The surface this binder covers is a patchwork of helix and loop, where aromatic and aliphatic side chains lie among charged and polar ones. It belongs to a response regulator receiver domain-containing protein from Alphaproteobacteria.

The target sequence: MSANLISIVDDDEVAREAVVGLVRALGFTAAAFRGAAEFLNSDCLLRTDCLIADMQMPGMTGFQLYRHLVAAGQSIPTILVTAYPDEAVRAFALSAGVRCYLAKPLEPDALLGCIRSALVNPTEGRI

The starting design, a 65-residue minibinder with three helices: SRTPRELLAEMKRKLTELMRRRTLSEEEMDDLVARYIQFIVAVEHDDYSLEEMEEFVRRLERKLQ

Computed backbone of the complex, before any changes:
Amino acid sequence: MSANLISIVDDDEVAREAVVGLVRALGFTAAAFRGAAEFLNSDCLLRTDCLIADMQMPGMTGFQLYRHLVAAGQSIPTILVTAYPDEAVRAFALSAGVRCYLAKPLEPDALLGCIRSALVNPTEGRI
Amino acid sequence: SRTPRELLAEMKRKLTELMRRRTLSEEEMDDLVARYIQFIVAVEHDDYSLEEMEEFVRRLERKLQ
Repeated sequence: MSANLISIVDDDEVAREAVVGLVRALGFTAAAFRGAAEFLNSDCLLRTDCLIADMQMPGMTGFQLYRHLVAAGQSIPTILVTAYPDEAVRAFALSAGVRCYLAKPLEPDALLGCIRSALVNPTEGRI
Repeated sequence: SRTPRELLAEMKRKLTELMRRRTLSEEEMDDLVARYIQFIVAVEHDDYSLEEMEEFVRRLERKLQ
């Protein structure tokens, strides 16, 4: 049986590679993308069980990527990550149905908890 | 002459009220939040324009009227 596919979207190569390594160390399959367009045009889109997206990216933010997926009818549980945590942005993202909002550097236990929650309840979110 | 930190705090307060009111479209609200995040990053890197920040605060004020 294949492990669950976690897709990672982050334009910062160092951050992207760090998250991939962590996701694999936690026991999941990982695919990585440099931006929202690359992910949206990939053959991973329909196979992604959980999305980890950086909030700050050129063009489309991680939250805008989440909104795009929802509008397209794609119910991919989404974890937003940011180097610049802000409580108003957090409240906004969670109220829109994002599963988690995590500050960088990511702690393994926090990320695992978020991924497990997303995989157990793929259609449940905060509304 | 407000400081950049004071301007960010004011942006946060106004955005929080706009979110509570739910009077803006999703697209407009998403754009405002994205711009606010850009200012957070700019201030953190000491690479900001007070003029642009003040213009954004005034934009938020107009949305609250």

Every structure here is modelled, so read each effect on binding as a prediction, never a measurement. At each step, a substitution is made in the current lead, the best design so far, and judged against it.

Is binding lost with D30->N, in the binder's second helix?

Result: Yes, predicted binding declines sharply. The binder's D30 lies against the target's F63 and R67 and forms a salt bridge with that arginine. With asparagine, the binder has no reliable placement on the target. An amide keeps nearly the same shape but drops the negative charge, so charge is probably what matters here.

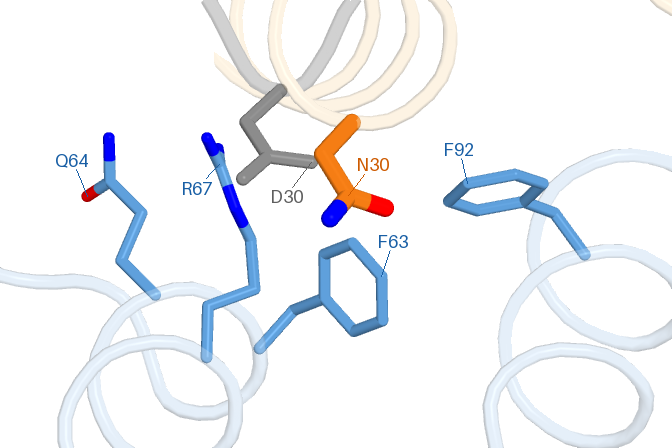
D30->N, with the old side chain in gray, the new one in orange, and the target's F63, Q64, R67 and F92 in blue. Only one of the repeated predictions is pictured each time, with dashes for its possible hydrogen bonds; a bond that most other predictions lack is treated as absent in the text.

Would you expect T3->S, in the binder's opening loop, to loosen its hold on the target?

Result: No, the predicted hold is about the same. Neither threonine nor serine makes a lasting contact with the target, so the missing methyl group seems to matter little. The starting design remains the current lead.

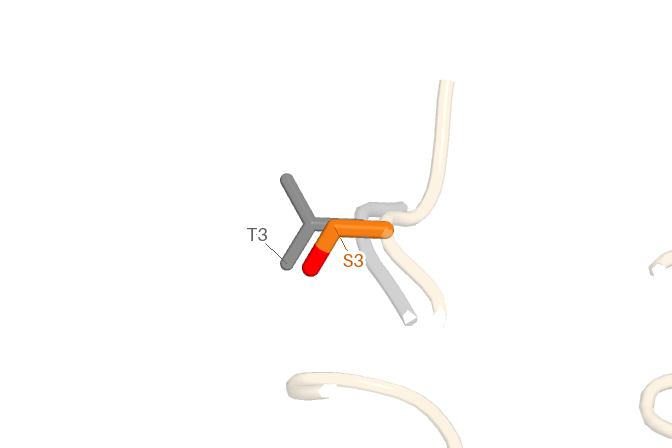
T3->S, with no target residue close enough to be drawn.

How would binding shift if the binder took on K12->L in its first helix?

Result: It would likely weaken a great deal. Lysine rests against the target's A88, whereas the leucine variant cannot be placed with confidence. A branched, greasy side chain may be a poor replacement for a flexible, positive one near the target's acidic D86 and E87.

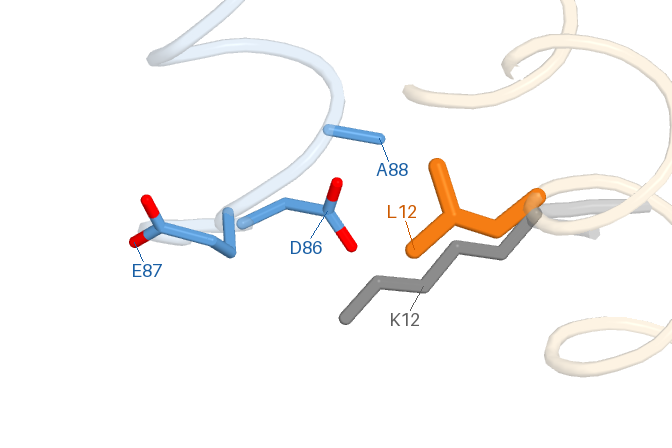
K12->L laid onto the earlier design's pose, beside the target's D86, E87 and A88.

Can you say what Y36->R, in the binder's second helix, does to the interaction?

Result: It is predicted to loosen it greatly. Tyrosine hydrogen-bonds to the target's D86 and sits against both D86 and V89. Arginine could in principle pair with the aspartate, yet no dependable bound arrangement emerges. An opposite charge apparently cannot stand in for the ring and its hydroxyl.

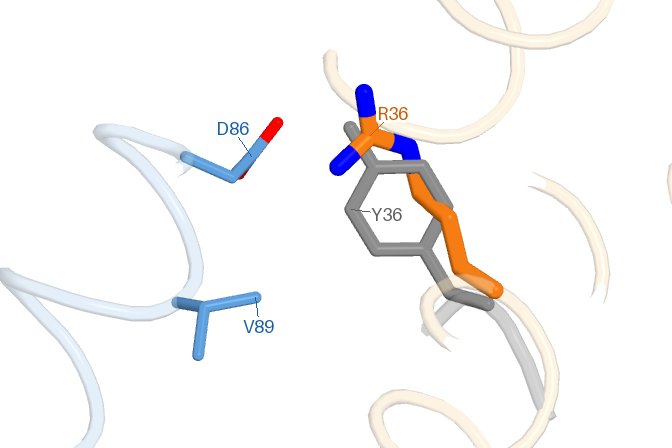
Y36->R laid onto the earlier design's pose, beside the target's D86 and V89.

Is binding lost with Y36->K, at the same binder position?

Result: Yes, computed binding falls steeply. The tyrosine's contacts with the target's D86 and V89 give way to an uncertain placement. Like arginine, lysine offers a positive tip on a flexible chain, and it probably misses the fit of the rigid aromatic ring.

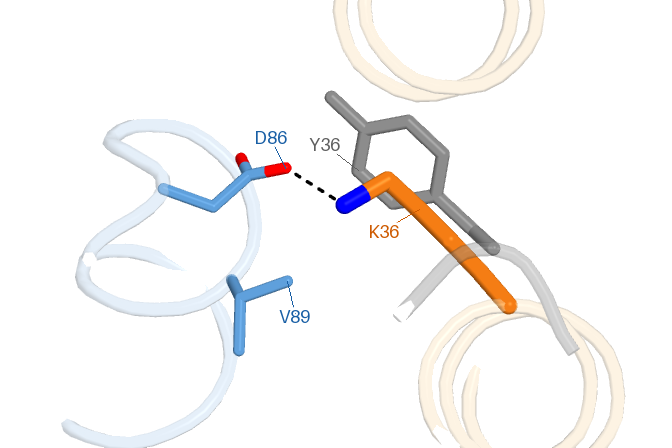
Y36->K, shown with the target's D86 and V89.

Would you expect E26->L, early in the binder's second helix, to loosen its hold?

Result: Yes, the modelled hold loosens. Leucine still leans on the target's R67, as glutamate does, but cannot form the salt bridge. The binder's A34 gains contact with the target's Q64, which appears too little to repay the lost charge pairing.

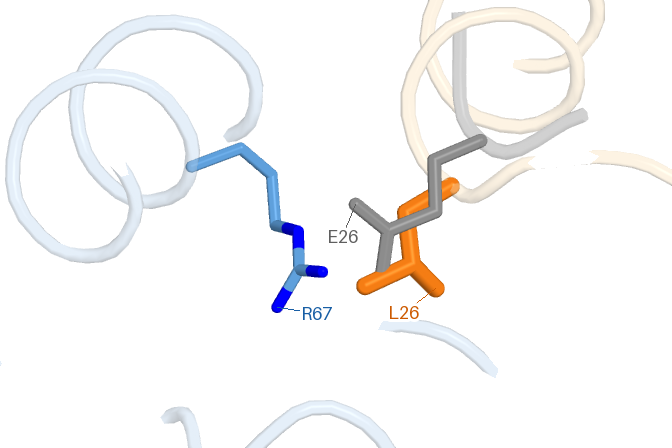
E26->L, shown with the target's R67.

How would binding shift if the binder took on Y36->N?

Result: It would likely become much weaker. Asparagine can form hydrogen bonds, but it is probably too short to cover the target's D86 and V89 as tyrosine does, and the complex has no trustworthy arrangement. Both positive and neutral polar replacements thus point to the value of the tyrosine itself.

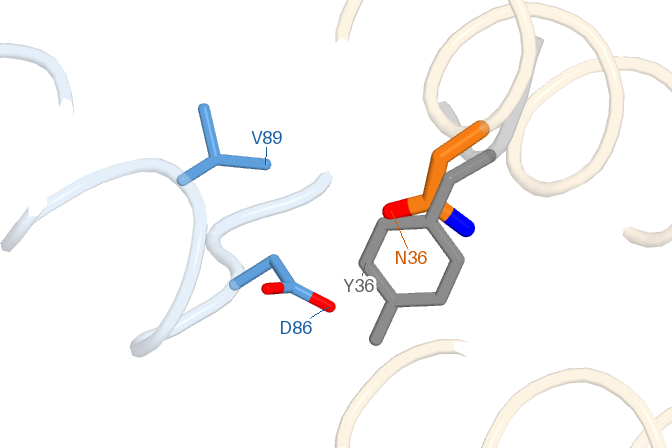
Y36->N, shown with the target's D86 and V89.

What does A34->M, in the binder's second helix, do to the interaction?

Result: It tightens the predicted interaction. Alanine only grazes the target's Q64, and methionine only grazes its T61, while the binder's D30 loses contact with the target's F63. A longer, pliable side chain may fill spare room, though these contacts do not clearly explain the gain. The M34 design becomes the current lead.

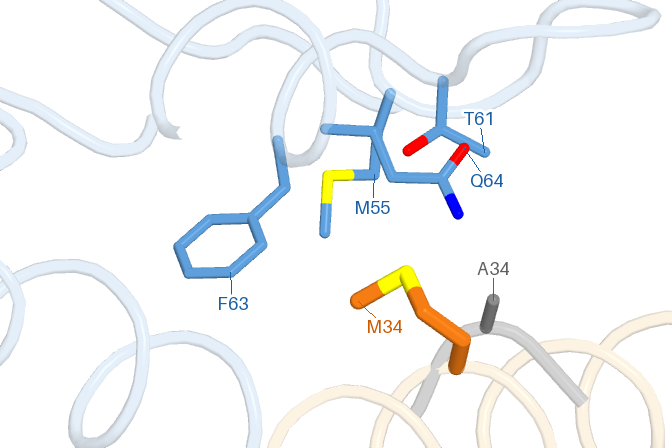
A34->M, shown with the target's M55, T61, F63 and Q64.

Is binding lost with K63->A, in the binder's third helix?

Result: No, it is predicted to be roughly preserved. Neither lysine nor alanine engages the target consistently, which suggests that this charge contributes little to the interface. The current lead keeps its lysine.

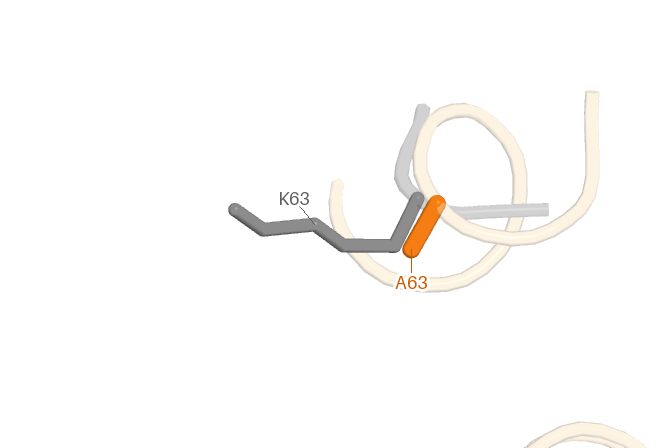
K63->A, with no target residue near enough to show.

Would you expect S25->P, in the loop just before the binder's second helix, to loosen its hold?

Result: No, the computed hold tightens. Neither residue stays in touch with the target, so contacts do not explain this. Proline restricts the backbone and might steady the start of the helix bearing the binder's E26 and D30. The current lead now carries A34->M + S25->P.

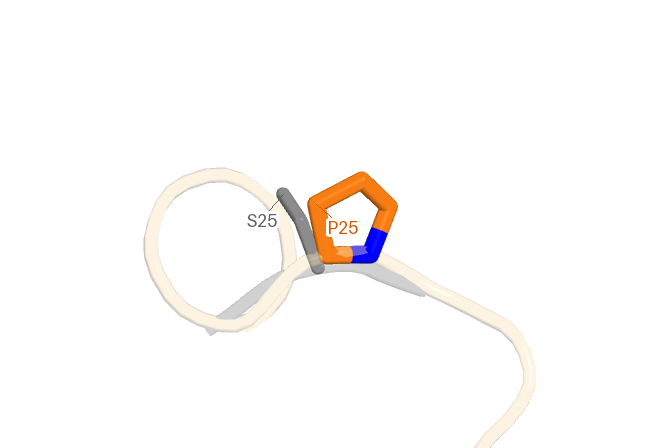
S25->P, with no target residue within drawing range.

How would binding shift if the binder took on E26->H?

Result: It would probably weaken severely. Histidine stays against the target's R67, but glutamate's salt bridge is gone. Histidine is mostly uncharged at neutral pH, and together with the leucine result this suggests that touching the arginine is not enough without a negative charge.

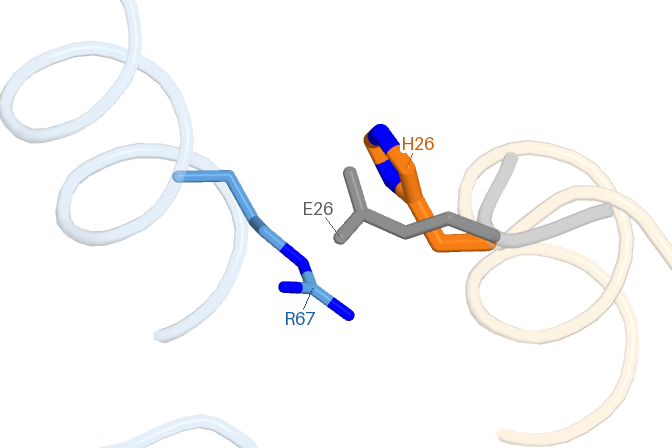
E26->H, shown with the target's R67.

Can you say what D30->Y in the binder does to the interaction?

Result: It is expected to loosen it markedly. Aspartate's salt bridge to R67 is exchanged for a ring lying against the target's F63, R67 and F92, and the binder's E26 no longer nestles against R67. Tyrosine touches more of the target, but the added surface seems unable to replace the charge.

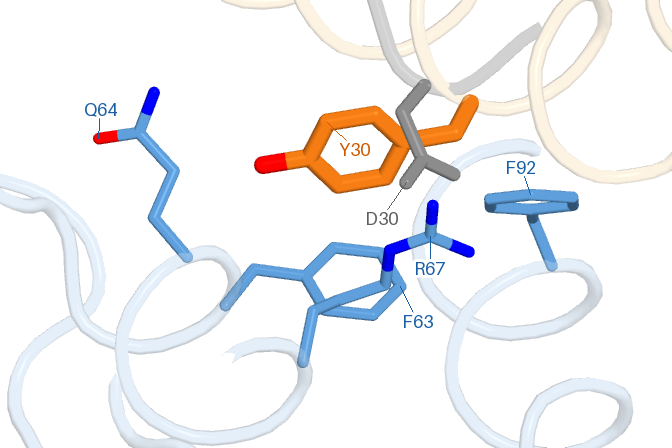
D30->Y, shown with the target's F63, Q64, R67 and F92.

Is binding lost with D30->H, at the same binder position?

Result: Yes, modelled binding drops a long way. Histidine meets the target's F63 and F92 but makes no salt bridge to R67. Losses also appear elsewhere: the binder's K12 and M34 part from the target's A88 and F63, respectively, and its H45 loses a hydrogen bond to the target's Y84. Asparagine, tyrosine and histidine differ in shape, so their shared lack of negative charge is the likeliest cause.

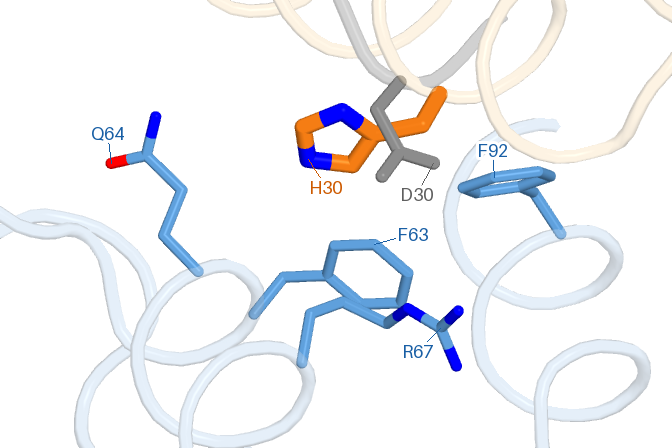
D30->H, shown with the target's F63, Q64, R67 and F92.

Would you expect T16->I, in the binder's first helix, to loosen its hold?

Result: Yes, it is predicted to loosen. Threonine merely brushes the target's A88, while the more hydrophobic isoleucine settles against it. The contacts leave the decline unexplained, but notice that fuller contact need not make a better design.

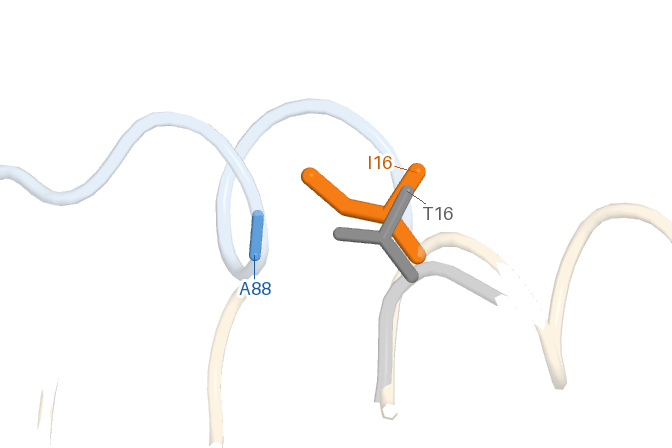
T16->I, shown with the target's A88.

How would binding shift if the binder took on Q38->E in its second helix?

Result: It would probably stay much the same. Although this helix supplies most of the interface, neither side chain has a persistent partner on the target, so the new charge presumably has little to act on. The current lead retains glutamine.

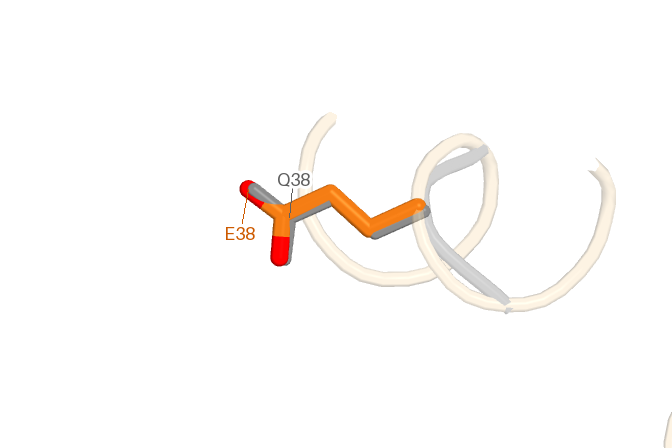
Q38->E, with no target residue close enough to appear.

What does I37->H, in the binder's second helix, do to the interaction?

Result: It tightens the modelled interaction. Isoleucine lies against the target's Q56 and V89, whereas histidine rests on the target's M55 and hydrogen-bonds to Q56. Meanwhile the binder's V33 takes up contact with V89. A ring that can both pack and hydrogen-bond plausibly suits this partly polar spot, and H37 joins the current lead.

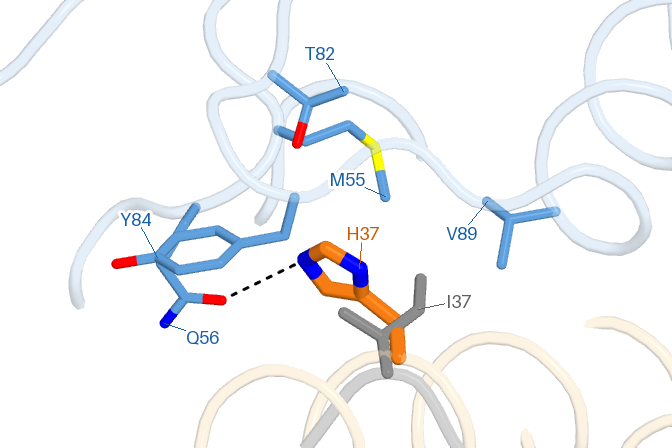
I37->H, shown with the target's M55, Q56, T82, Y84 and V89.

The best design overall carries S25->P + A34->M + I37->H. It is predicted to bind far better than the starting design, and its interface is modelled with confidence.

Its sequence: SRTPRELLAEMKRKLTELMRRRTLPEEEMDDLVMRYHQFIVAVEHDDYSLEEMEEFVRRLERKLQ

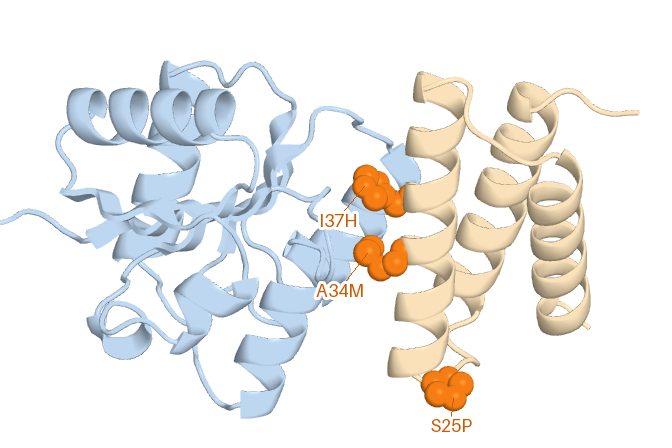
The whole final complex, with the target in pale blue, the binder in pale orange, and the side chains that differ from the start as orange spheres.

So what does this target want from a binder? The predictions favor a helix that presents acidic side chains, E26 and D30, to the target's R67, and a tyrosine at binder position 36 to the target's D86 and V89. They prefer histidine to isoleucine at binder position 37, facing the target's M55 and Q56. They also prefer methionine to alanine at position 34, which in the final complex reaches the target's M55, T61, F63 and Q64, and proline to serine at position 25, away from direct contact.

Other contacts complete the modelled interface. The binder's K12 rests on the target's A88 and, in the final complex, forms a salt bridge with E87. The binder's hydrophobic M19, M29 and V33 gather on the target's F92, its I40 meets the target's D86, and its V41, E44 and H45 engage the target's Y84, although no step tests these positions apart from K12.

As for what to avoid, the predictions argue against removing the negative charge at binder position 26 or 30, even for wider contact, and against trading Y36 for a positive or small polar side chain. They also disfavor leucine at position 12 and isoleucine at position 16, where the binder is expected to do better with its original, more polar residues.